# Shaping a nanobody against a helix-turn-helix protein

Target, a helix-turn-helix domain-containing protein from Bacillaceae: MTKFVFANVDELREFMDKEVITTSEAIEIIGCSRQNLKQLVDHKTLNPIKSTNRDRLFLRKDIEGYKKKR

Starting nanobody, numbered sequentially along its chain: QVQLVESGGGLVQTGDSLRLSCAASGRLDDILLWGWFRQAPGKERELVAAIFDPGVAEYYADFAKGRFTISRDNAKNMLYLRMSSLKPEDTAVYYCAAVEFSFSKGGKRIYLYWGQGTQVTVSS

Predicted structure:
Amino acid sequence: MTKFVFANVDELREFMDKEVITTSEAIEIIGCSRQNLKQLVDHKTLNPIKSTNRDRLFLRKDIEGYKKKR
Amino acid sequence: QVQLVESGGGLVQTGDSLRLSCAASGRLDDILLWGWFRQAPGKERELVAAIFDPGVAEYYADFAKGRFTISRDNAKNMLYLRMSSLKPEDTAVYYCAAVEFSFSKGGKRIYLYWGQGTQVTVSS
Repeated sequence: MTKFVFANVDELREFMDKEVITTSEAIEIIGCSRQNLKQLVDHKTLNPIKSTNRDRLFLRKDIEGYKKKR
Repeated sequence: QVQLVESGGGLVQTGDSLRLSCAASGRLDDILLWGWFRQAPGKERELVAAIFDPGVAEYYADFAKGRFTISRDNAKNMLYLRMSSLKPEDTAVYYCAAVEFSFSKGGKRIYLYWGQGTQVTVSS
């Protein structure tokens, strides 16, 4: 029963700002090292929504879901 | 800079299907979310569907769930919207959107690129 909370541009901006998180934010949420997070991504346990040479971006829900199930 | 060109709109009858296409070009590396919005006369532009990079997550407005499917072909830089069971209420200009996301010490920044739109008209 999860509804998407953005119906227009302003809500989209709020959604993106809140729900798209960086590697630094992800490791703080999980409580792991950067190396541990890299291993989780390499093994496809976590799937970033974007990967660049500089950083990985995640959905907050995926990170919180992993933390809850670990 | 991102350029978006929609196609596939037209006049159809209630119950018909259409597939909208959006060709993307330019600097796409920082585009995180792709989407379709629509705007009917006298109304504000509203979300239809959005997709993060392939295989990550799809989002649909309530009116689109079960009738519309968003998809993306990253090799061709194409975004699609398959619309089925069309209703007169779906009559609108449909816009392709690309959402650039970036961040720095000053916070997260979001910029939207828009196509020029394609008209969909559904007759009763």

Every structure and every effect on binding described here came from computation, not experiment.

## 1. Asp29Trp + Ala50Met + Lys108Leu

Introducing Asp29Trp + Ala50Met + Lys108Leu brought a decline in predicted binding, and no reliable pose emerged. In CDR3, the binder's Lys108 had hydrogen-bonded to the target backbone at Asp17 and Val20 and formed a salt bridge with Glu25. Leucine's side chain could do neither, a plausible cost, although the other changes may have contributed. The starting design was retained.

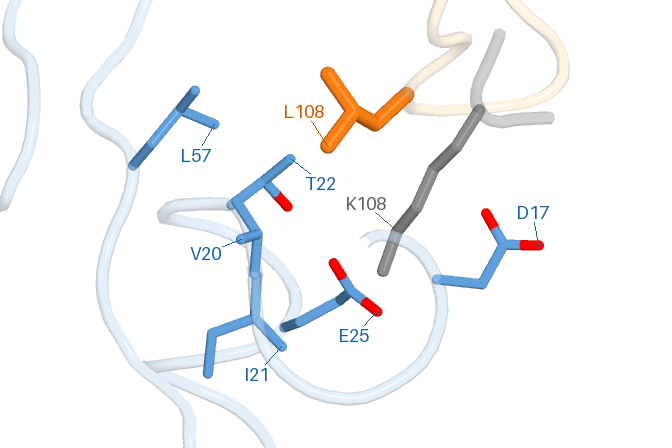
Lys108Leu near target Asp17, Val20 and Glu25, with the old side chain gray, the new one orange and target residues blue. Here and below, any dashes link polar atoms that lie close in one sampled model; a bond that most other predictions lack is treated as absent in the text.

## 2. Leu112Asn

The Leu112Asn variant was predicted to bind far worse than the starting design, and its placement was uncertain. Leu112, in CDR3, had rested against Val9 and Leu12 of a target helix. Asparagine is similar in size but polar, and these hydrocarbon side chains probably offered it nothing in exchange for shedding water.

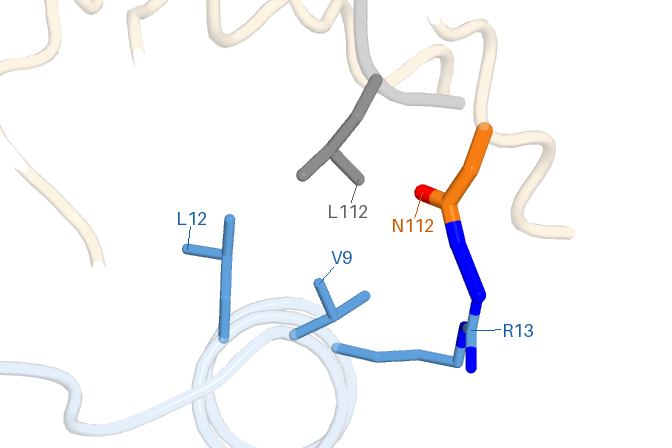
Leu112Asn near target Val9, Leu12 and Arg13.

## 3. Tyr59Met

Evaluated next, Tyr59Met was expected to bind about as strongly as the starting design, which stayed in place. In CDR2, tyrosine had touched the target's Phe4 and Phe15, whereas methionine touched Phe4 and Phe6. A flexible nonpolar chain apparently served this aromatic patch comparably, although binder Lys65 also came near the like-charged target Lys3.

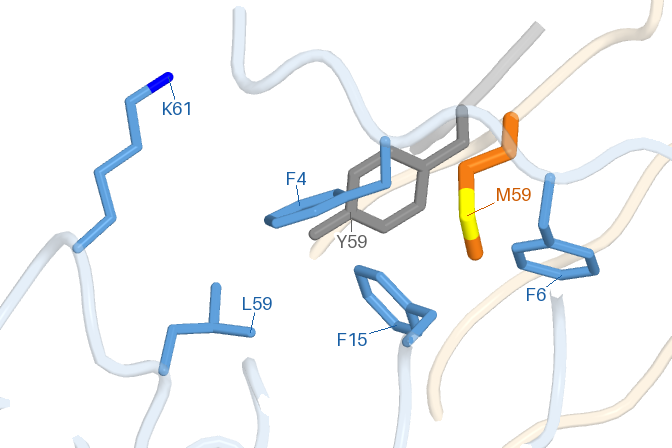
Tyr59Met near target Phe4, Phe6 and Phe15.

## 4. Phe52Ser + Asp53Glu + Phe101Gly

With Phe52Ser + Asp53Glu + Phe101Gly, the modelled hold on the target loosened greatly, leaving no dependable pose. Both binder phenylalanines had covered the target's Met16 and Val20, with Phe52 also reaching Phe15, Ile49 and Leu59. Serine and glycine probably left this hydrophobic surface exposed. Glu53 kept the charge that had paired with target Lys50, but its own effect could not be separated.

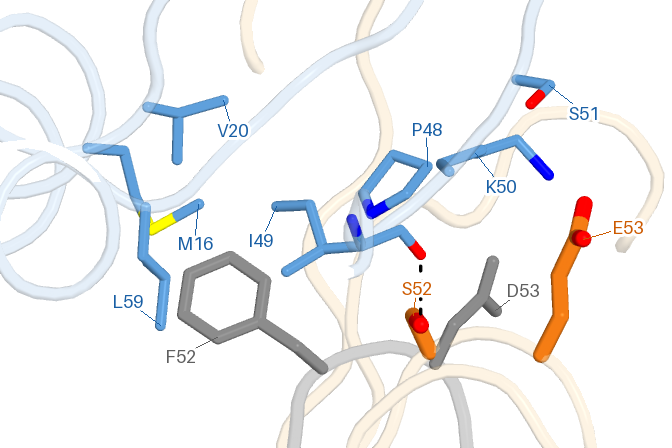
Phe52Ser and Asp53Glu near target Met16, Val20, Ile49 and Lys50.

## 5. Leu32Lys + Ile110Val + Leu112Val

Introducing Leu32Lys + Ile110Val + Leu112Val produced a steep decline in computed binding, without a credible pose. Leu32, in CDR1, had nestled among the target's Met16, Val20, Ile49, Lys50 and Leu57, likely a poor setting for a positive charge. The valines also shortened side chains lying along the target helix, so no single change could be blamed.

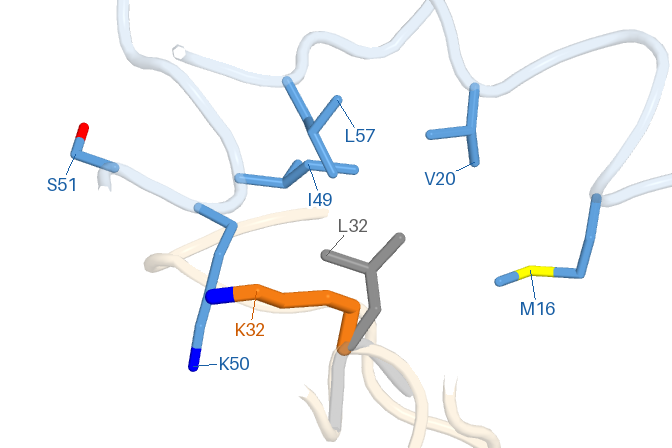
Leu32Lys near target Met16, Ile49 and Lys50, with the variant laid onto the earlier design's pose.

## 6. Pro54Glu

The Pro54Glu variant was predicted to bind better and became the best design so far. Proline, in CDR2, had made no lasting target contact. Glutamate lay against the target's Lys50 and Ser51, hydrogen-bonded to Ser51's side chain and backbone, and formed a backbone-to-backbone hydrogen bond with Ile49. Replacing proline supplied both a backbone NH and a carboxylate, which probably helped the loop engage this strand.

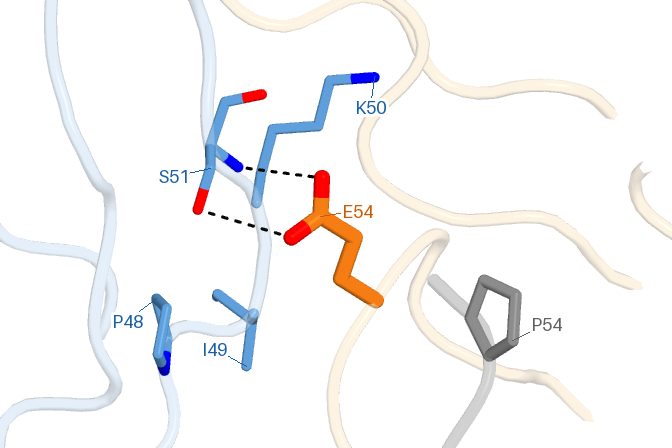
Pro54Glu near target Ile49, Lys50 and Ser51, with the old binder laid onto the new pose.

## 7. Asp29Glu + Phe52Leu + Asp53Tyr

On evaluation, Asp29Glu + Phe52Leu + Asp53Tyr was expected to bind more weakly than the best design so far. Glu29 preserved the backbone hydrogen bond to target Lys50, but Tyr53 lost the salt bridge to it, and the binder's Ile31 lost its own bond there. Leu52 kept target Ile49 while giving up Phe15 and Leu59. Both lost charge pairing and thinner packing may have mattered.

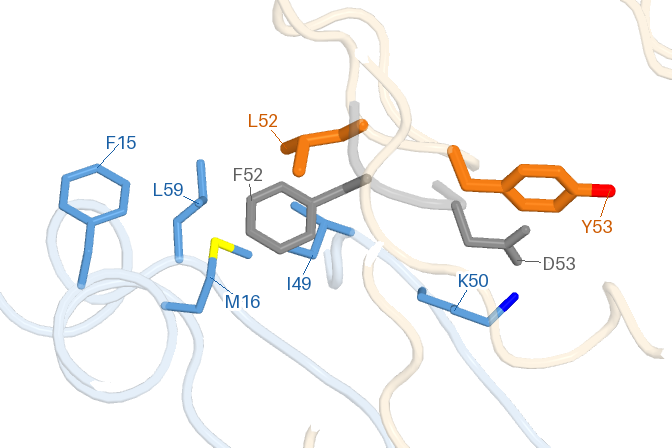
Phe52Leu and Asp53Tyr near target Phe15, Ile49, Lys50 and Leu59.

## 8. Phe52Ile + Tyr59Phe + Ile110Lys

With Phe52Ile + Tyr59Phe + Ile110Lys, the predicted hold loosened sharply, and the binder could not be placed reliably. Ile52 removed the ring that had spanned the target's Phe15, Ile49 and Leu59, while Lys110 put a positive charge where isoleucine had met Arg13 and Met16. Either seemed more disruptive than losing the Tyr59 hydroxyl, though none was tested alone.

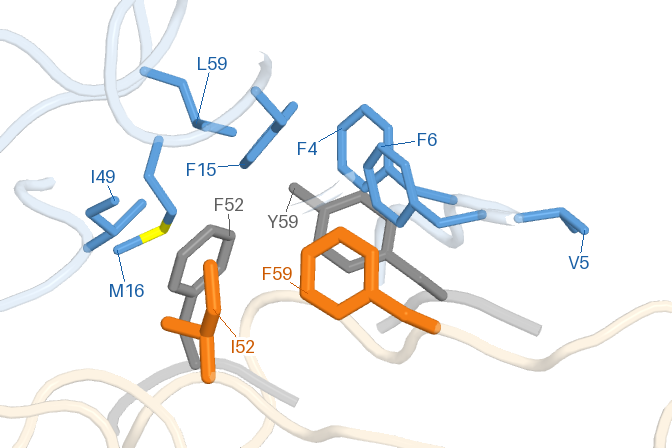
Tyr59Phe and Phe52Ile near target Phe4, Phe6, Phe15 and Ile49.

## 9. Leu32Val + Phe101Ile + Ile110Val

Introducing Leu32Val + Phe101Ile + Ile110Val improved predicted binding, and all three changes were carried forward. The smaller, still hydrophobic side chains all stayed on the target's Met16, and Val110 kept the backbone hydrogen bond to Arg13. Yet Val32 lost target Val20 and Leu57, Ile101 lost Leu57, and packing thinned elsewhere, so the contacts did not explain the gain.

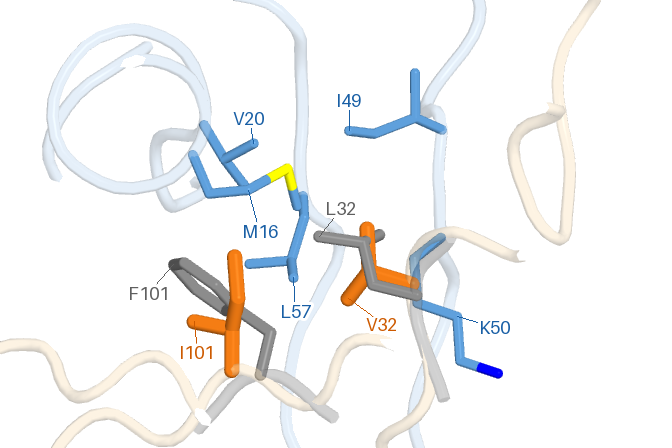
Leu32Val and Phe101Ile near target Met16, Val20, Ile49 and Leu57.

## 10. Asp53Trp

The Asp53Trp variant bound worse in the model than the best design so far. Aspartate had formed a salt bridge with target Lys50, which tryptophan only grazed. Binder Glu54 took up a salt bridge with that lysine but lost its backbone bond to Ile49, and binder Val32 withdrew from both residues. The small acid thus appeared to help seat the surrounding loops.

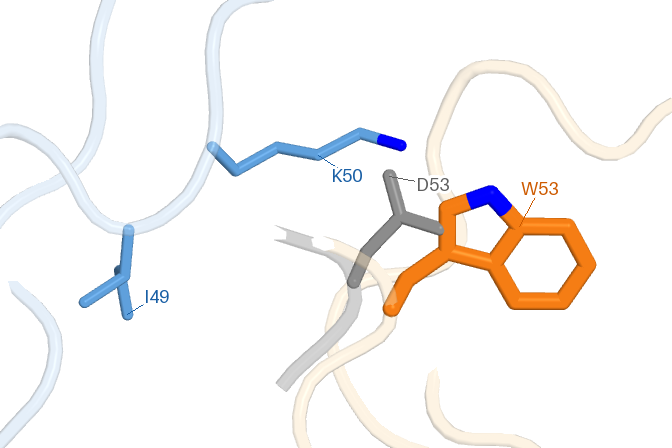
Asp53Trp near target Ile49 and Lys50.

## 11. Leu112Trp

When evaluated, Leu112Trp was predicted to bind far more weakly than the best design so far, with no trustworthy pose. Leucine had been lying against the target's Leu12 and Arg13. Since tryptophan is also largely hydrophobic, its bulky double ring may simply have exceeded the room beside the helix.

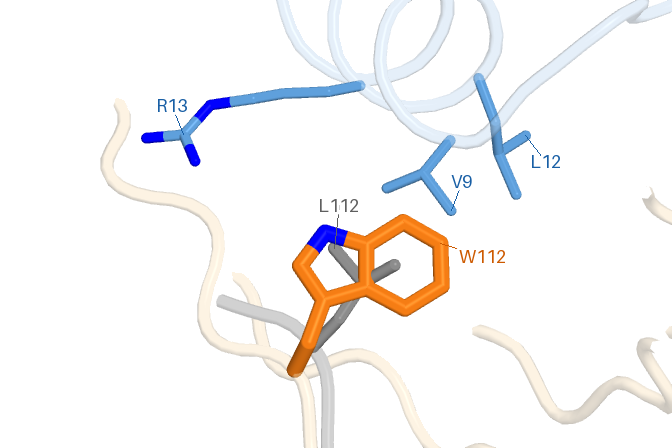
Leu112Trp near target Val9, Leu12 and Arg13.

## 12. Leu33Lys

With Leu33Lys, the computed hold loosened drastically, and no convincing complex was found. Leu33, in CDR1, had contacted the target's Phe6 and Met16. Neither could neutralize a lysine, so the cost of burying a charge was the likely cause.

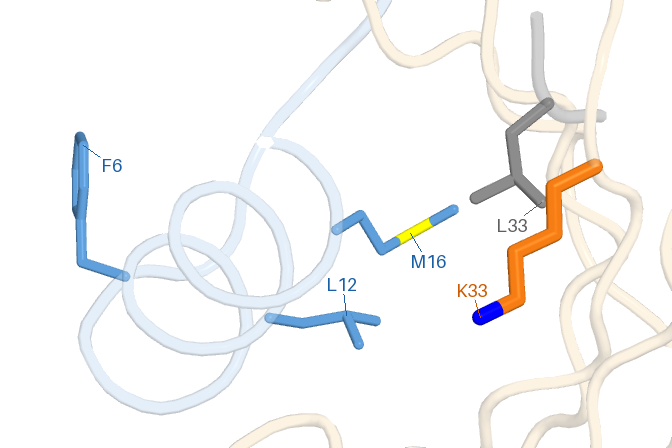
Leu33Lys near target Phe6, Leu12 and Met16.

## 13. Asp30Gln + Val32Tyr + Glu54Ile

Introducing Asp30Gln + Val32Tyr + Glu54Ile caused a large decline in predicted binding and left the pose unresolved. Binder Asp30 had only brushed target Thr52. More probably, tyrosine crowded the site valine had occupied between the target's Met16, Ile49 and Lys50, or isoleucine's inability to replace glutamate's side-chain bonding to Ser51 proved costly.

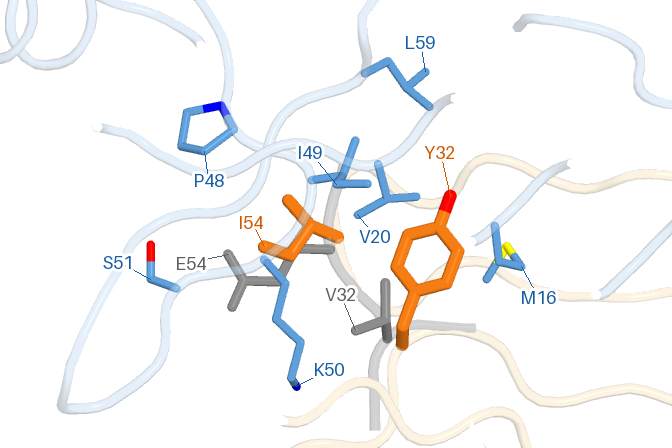
Glu54Ile and Val32Tyr near target Met16, Ile49, Lys50 and Ser51.

## 14. Ile31Trp + Tyr59Met + Val110Arg

The Ile31Trp + Tyr59Met + Val110Arg variant was expected to bind far worse, and its position was indeterminate. Tyr59Met had been neutral earlier, which cast suspicion on the other changes. Tryptophan might have disturbed Ile31's backbone bond to target Lys50, while arginine replaced a compact residue lying on the target's Met16 and positively charged Arg13.

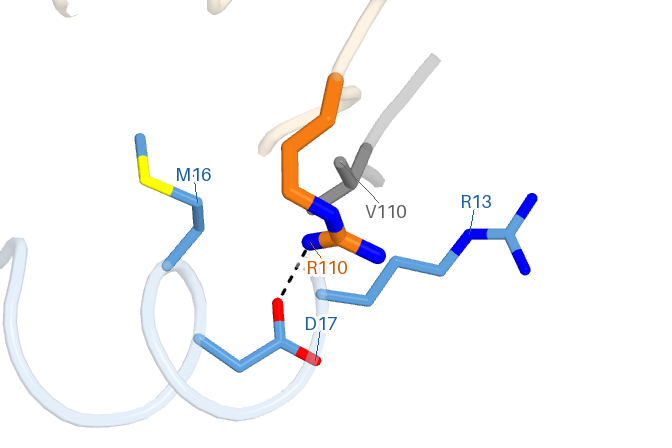
Val110Arg near target Arg13, Met16 and Asp17.

## 15. Asp53Ser + Lys108Val + Val110Arg

Once evaluated, Asp53Ser + Lys108Val + Val110Arg was predicted to bind more weakly than the best design so far. Ser53 lost the salt bridge to target Lys50, and Val108 lost the hydrogen bonds to the target backbone. Arg110 left target Arg13 and bonded to the backbone of Met16 and Val20, partly taking over the lysine's role. This and other new contacts apparently fell short, as binder Val32 and Leu33 also slipped off Met16.

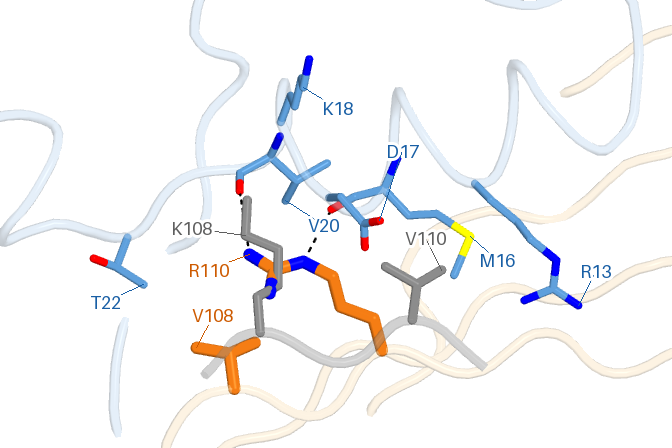
Val110Arg and Lys108Val near target Arg13, Met16, Asp17 and Val20.

## 16. Asp29Asn + Asp53Leu + Glu54Asp

With Asp29Asn + Asp53Leu + Glu54Asp, the modelled hold loosened considerably. Asn29 lost the backbone hydrogen bond to target Lys50, and Leu53 lost the salt bridge. The shorter Asp54 paired with Lys50 and still reached the target's Ser51 backbone, but no longer bonded to its side chain or to Ile49. Preserving one acid seemed insufficient to maintain this polar network.

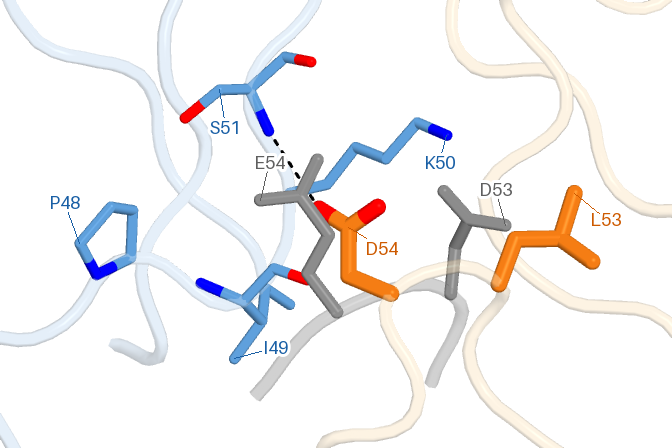
Glu54Asp and Asp53Leu near target Ile49, Lys50 and Ser51.

## 17. Gly55Val + Ala57Ile + Leu112Phe

Introducing Gly55Val + Ala57Ile + Leu112Phe improved computed binding, giving a new best design so far. In CDR2, where glycine and alanine had made no persistent contact, Val55 met target Ile49 and Ile57 skimmed Ile49 and Leu59. Phe112 covered the target's Val9 as well as Leu12 and Arg13, and binder Glu54 gained a salt bridge with Lys50. Added hydrophobic coverage plausibly outweighed some packing lost elsewhere, though the credit could not be divided.

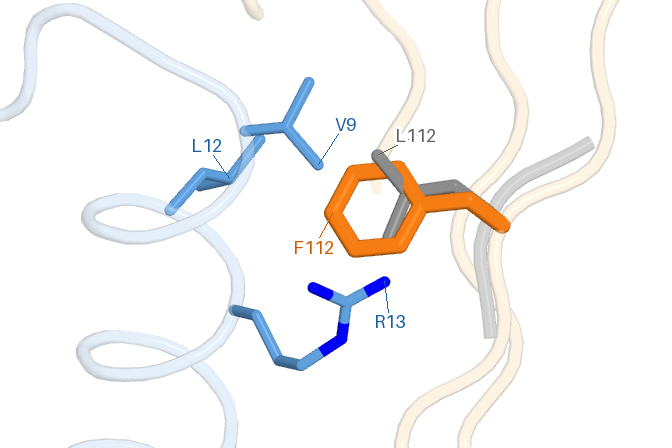
Leu112Phe near target Val9, Leu12 and Arg13.

## 18. Ile57Arg + Glu100Ile + Lys108Arg

The Ile57Arg + Glu100Ile + Lys108Arg variant was predicted to bind about the same and was not adopted. Arg108 retained lysine's hydrogen bonds to the target backbone, adding one to Met16 and a salt bridge with Glu25. Arg57 paired with target Asp62 but approached Lys61, so attraction and repulsion may have offset each other. Binder position 100 made no stable contact before or after.

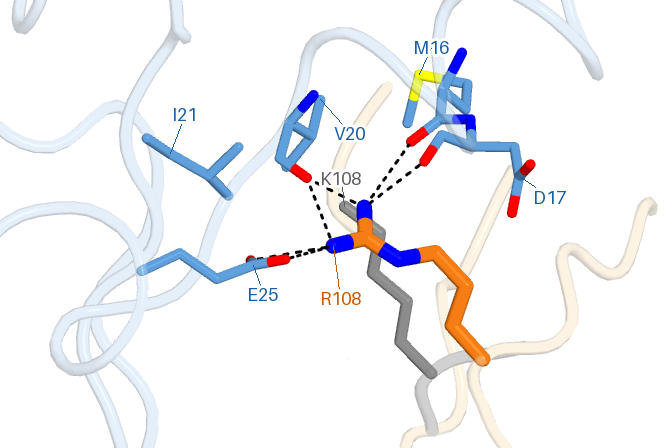
Lys108Arg near target Met16, Asp17, Val20 and Glu25.

## The resulting nanobody

Design 17 was the best overall, carrying Leu32Val + Pro54Glu + Gly55Val + Ala57Ile + Phe101Ile + Ile110Val + Leu112Phe. It was predicted to bind far better than the starting design, with moderate confidence in its modelled interface.

Final sequence: QVQLVESGGGLVQTGDSLRLSCAASGRLDDIVLWGWFRQAPGKERELVAAIFDEVVIEYYADFAKGRFTISRDNAKNMLYLRMSSLKPEDTAVYYCAAVEISFSKGGKRVYFYWGQGTQVTVSS

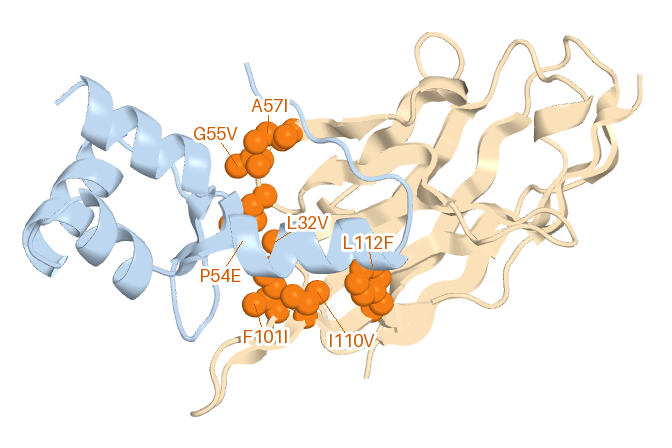
The final complex, with the target pale blue, the binder pale orange and side chains differing from the start as orange spheres.

## What this target wants from a binder

The predictions favored nonpolar side chains around the target's Met16, Val20 and Ile49: compact ones at binder positions 32, 101 and 110, leucine at 33 and phenylalanine at 52. Against target Val9 and Leu12, position 112 suited leucine or phenylalanine, supported by framework Phe37 and Trp114.

Polar anchors flanked this surface. The favored arrangement had binder Asp53 and Glu54 engaging target Lys50 and Ser51, backbone bonds from positions 29 and 31 to Lys50, and lysine or arginine at 108 bonding to the target backbone at Asp17 and Val20.

The clearest things to avoid, each predicted to weaken binding on its own, were lysine at 33, tryptophan at 53, and asparagine or tryptophan at 112. Designs that replaced Phe52, removed the charge at 108, or put a positive charge at 32 or 110 also fared worse, though always alongside other changes.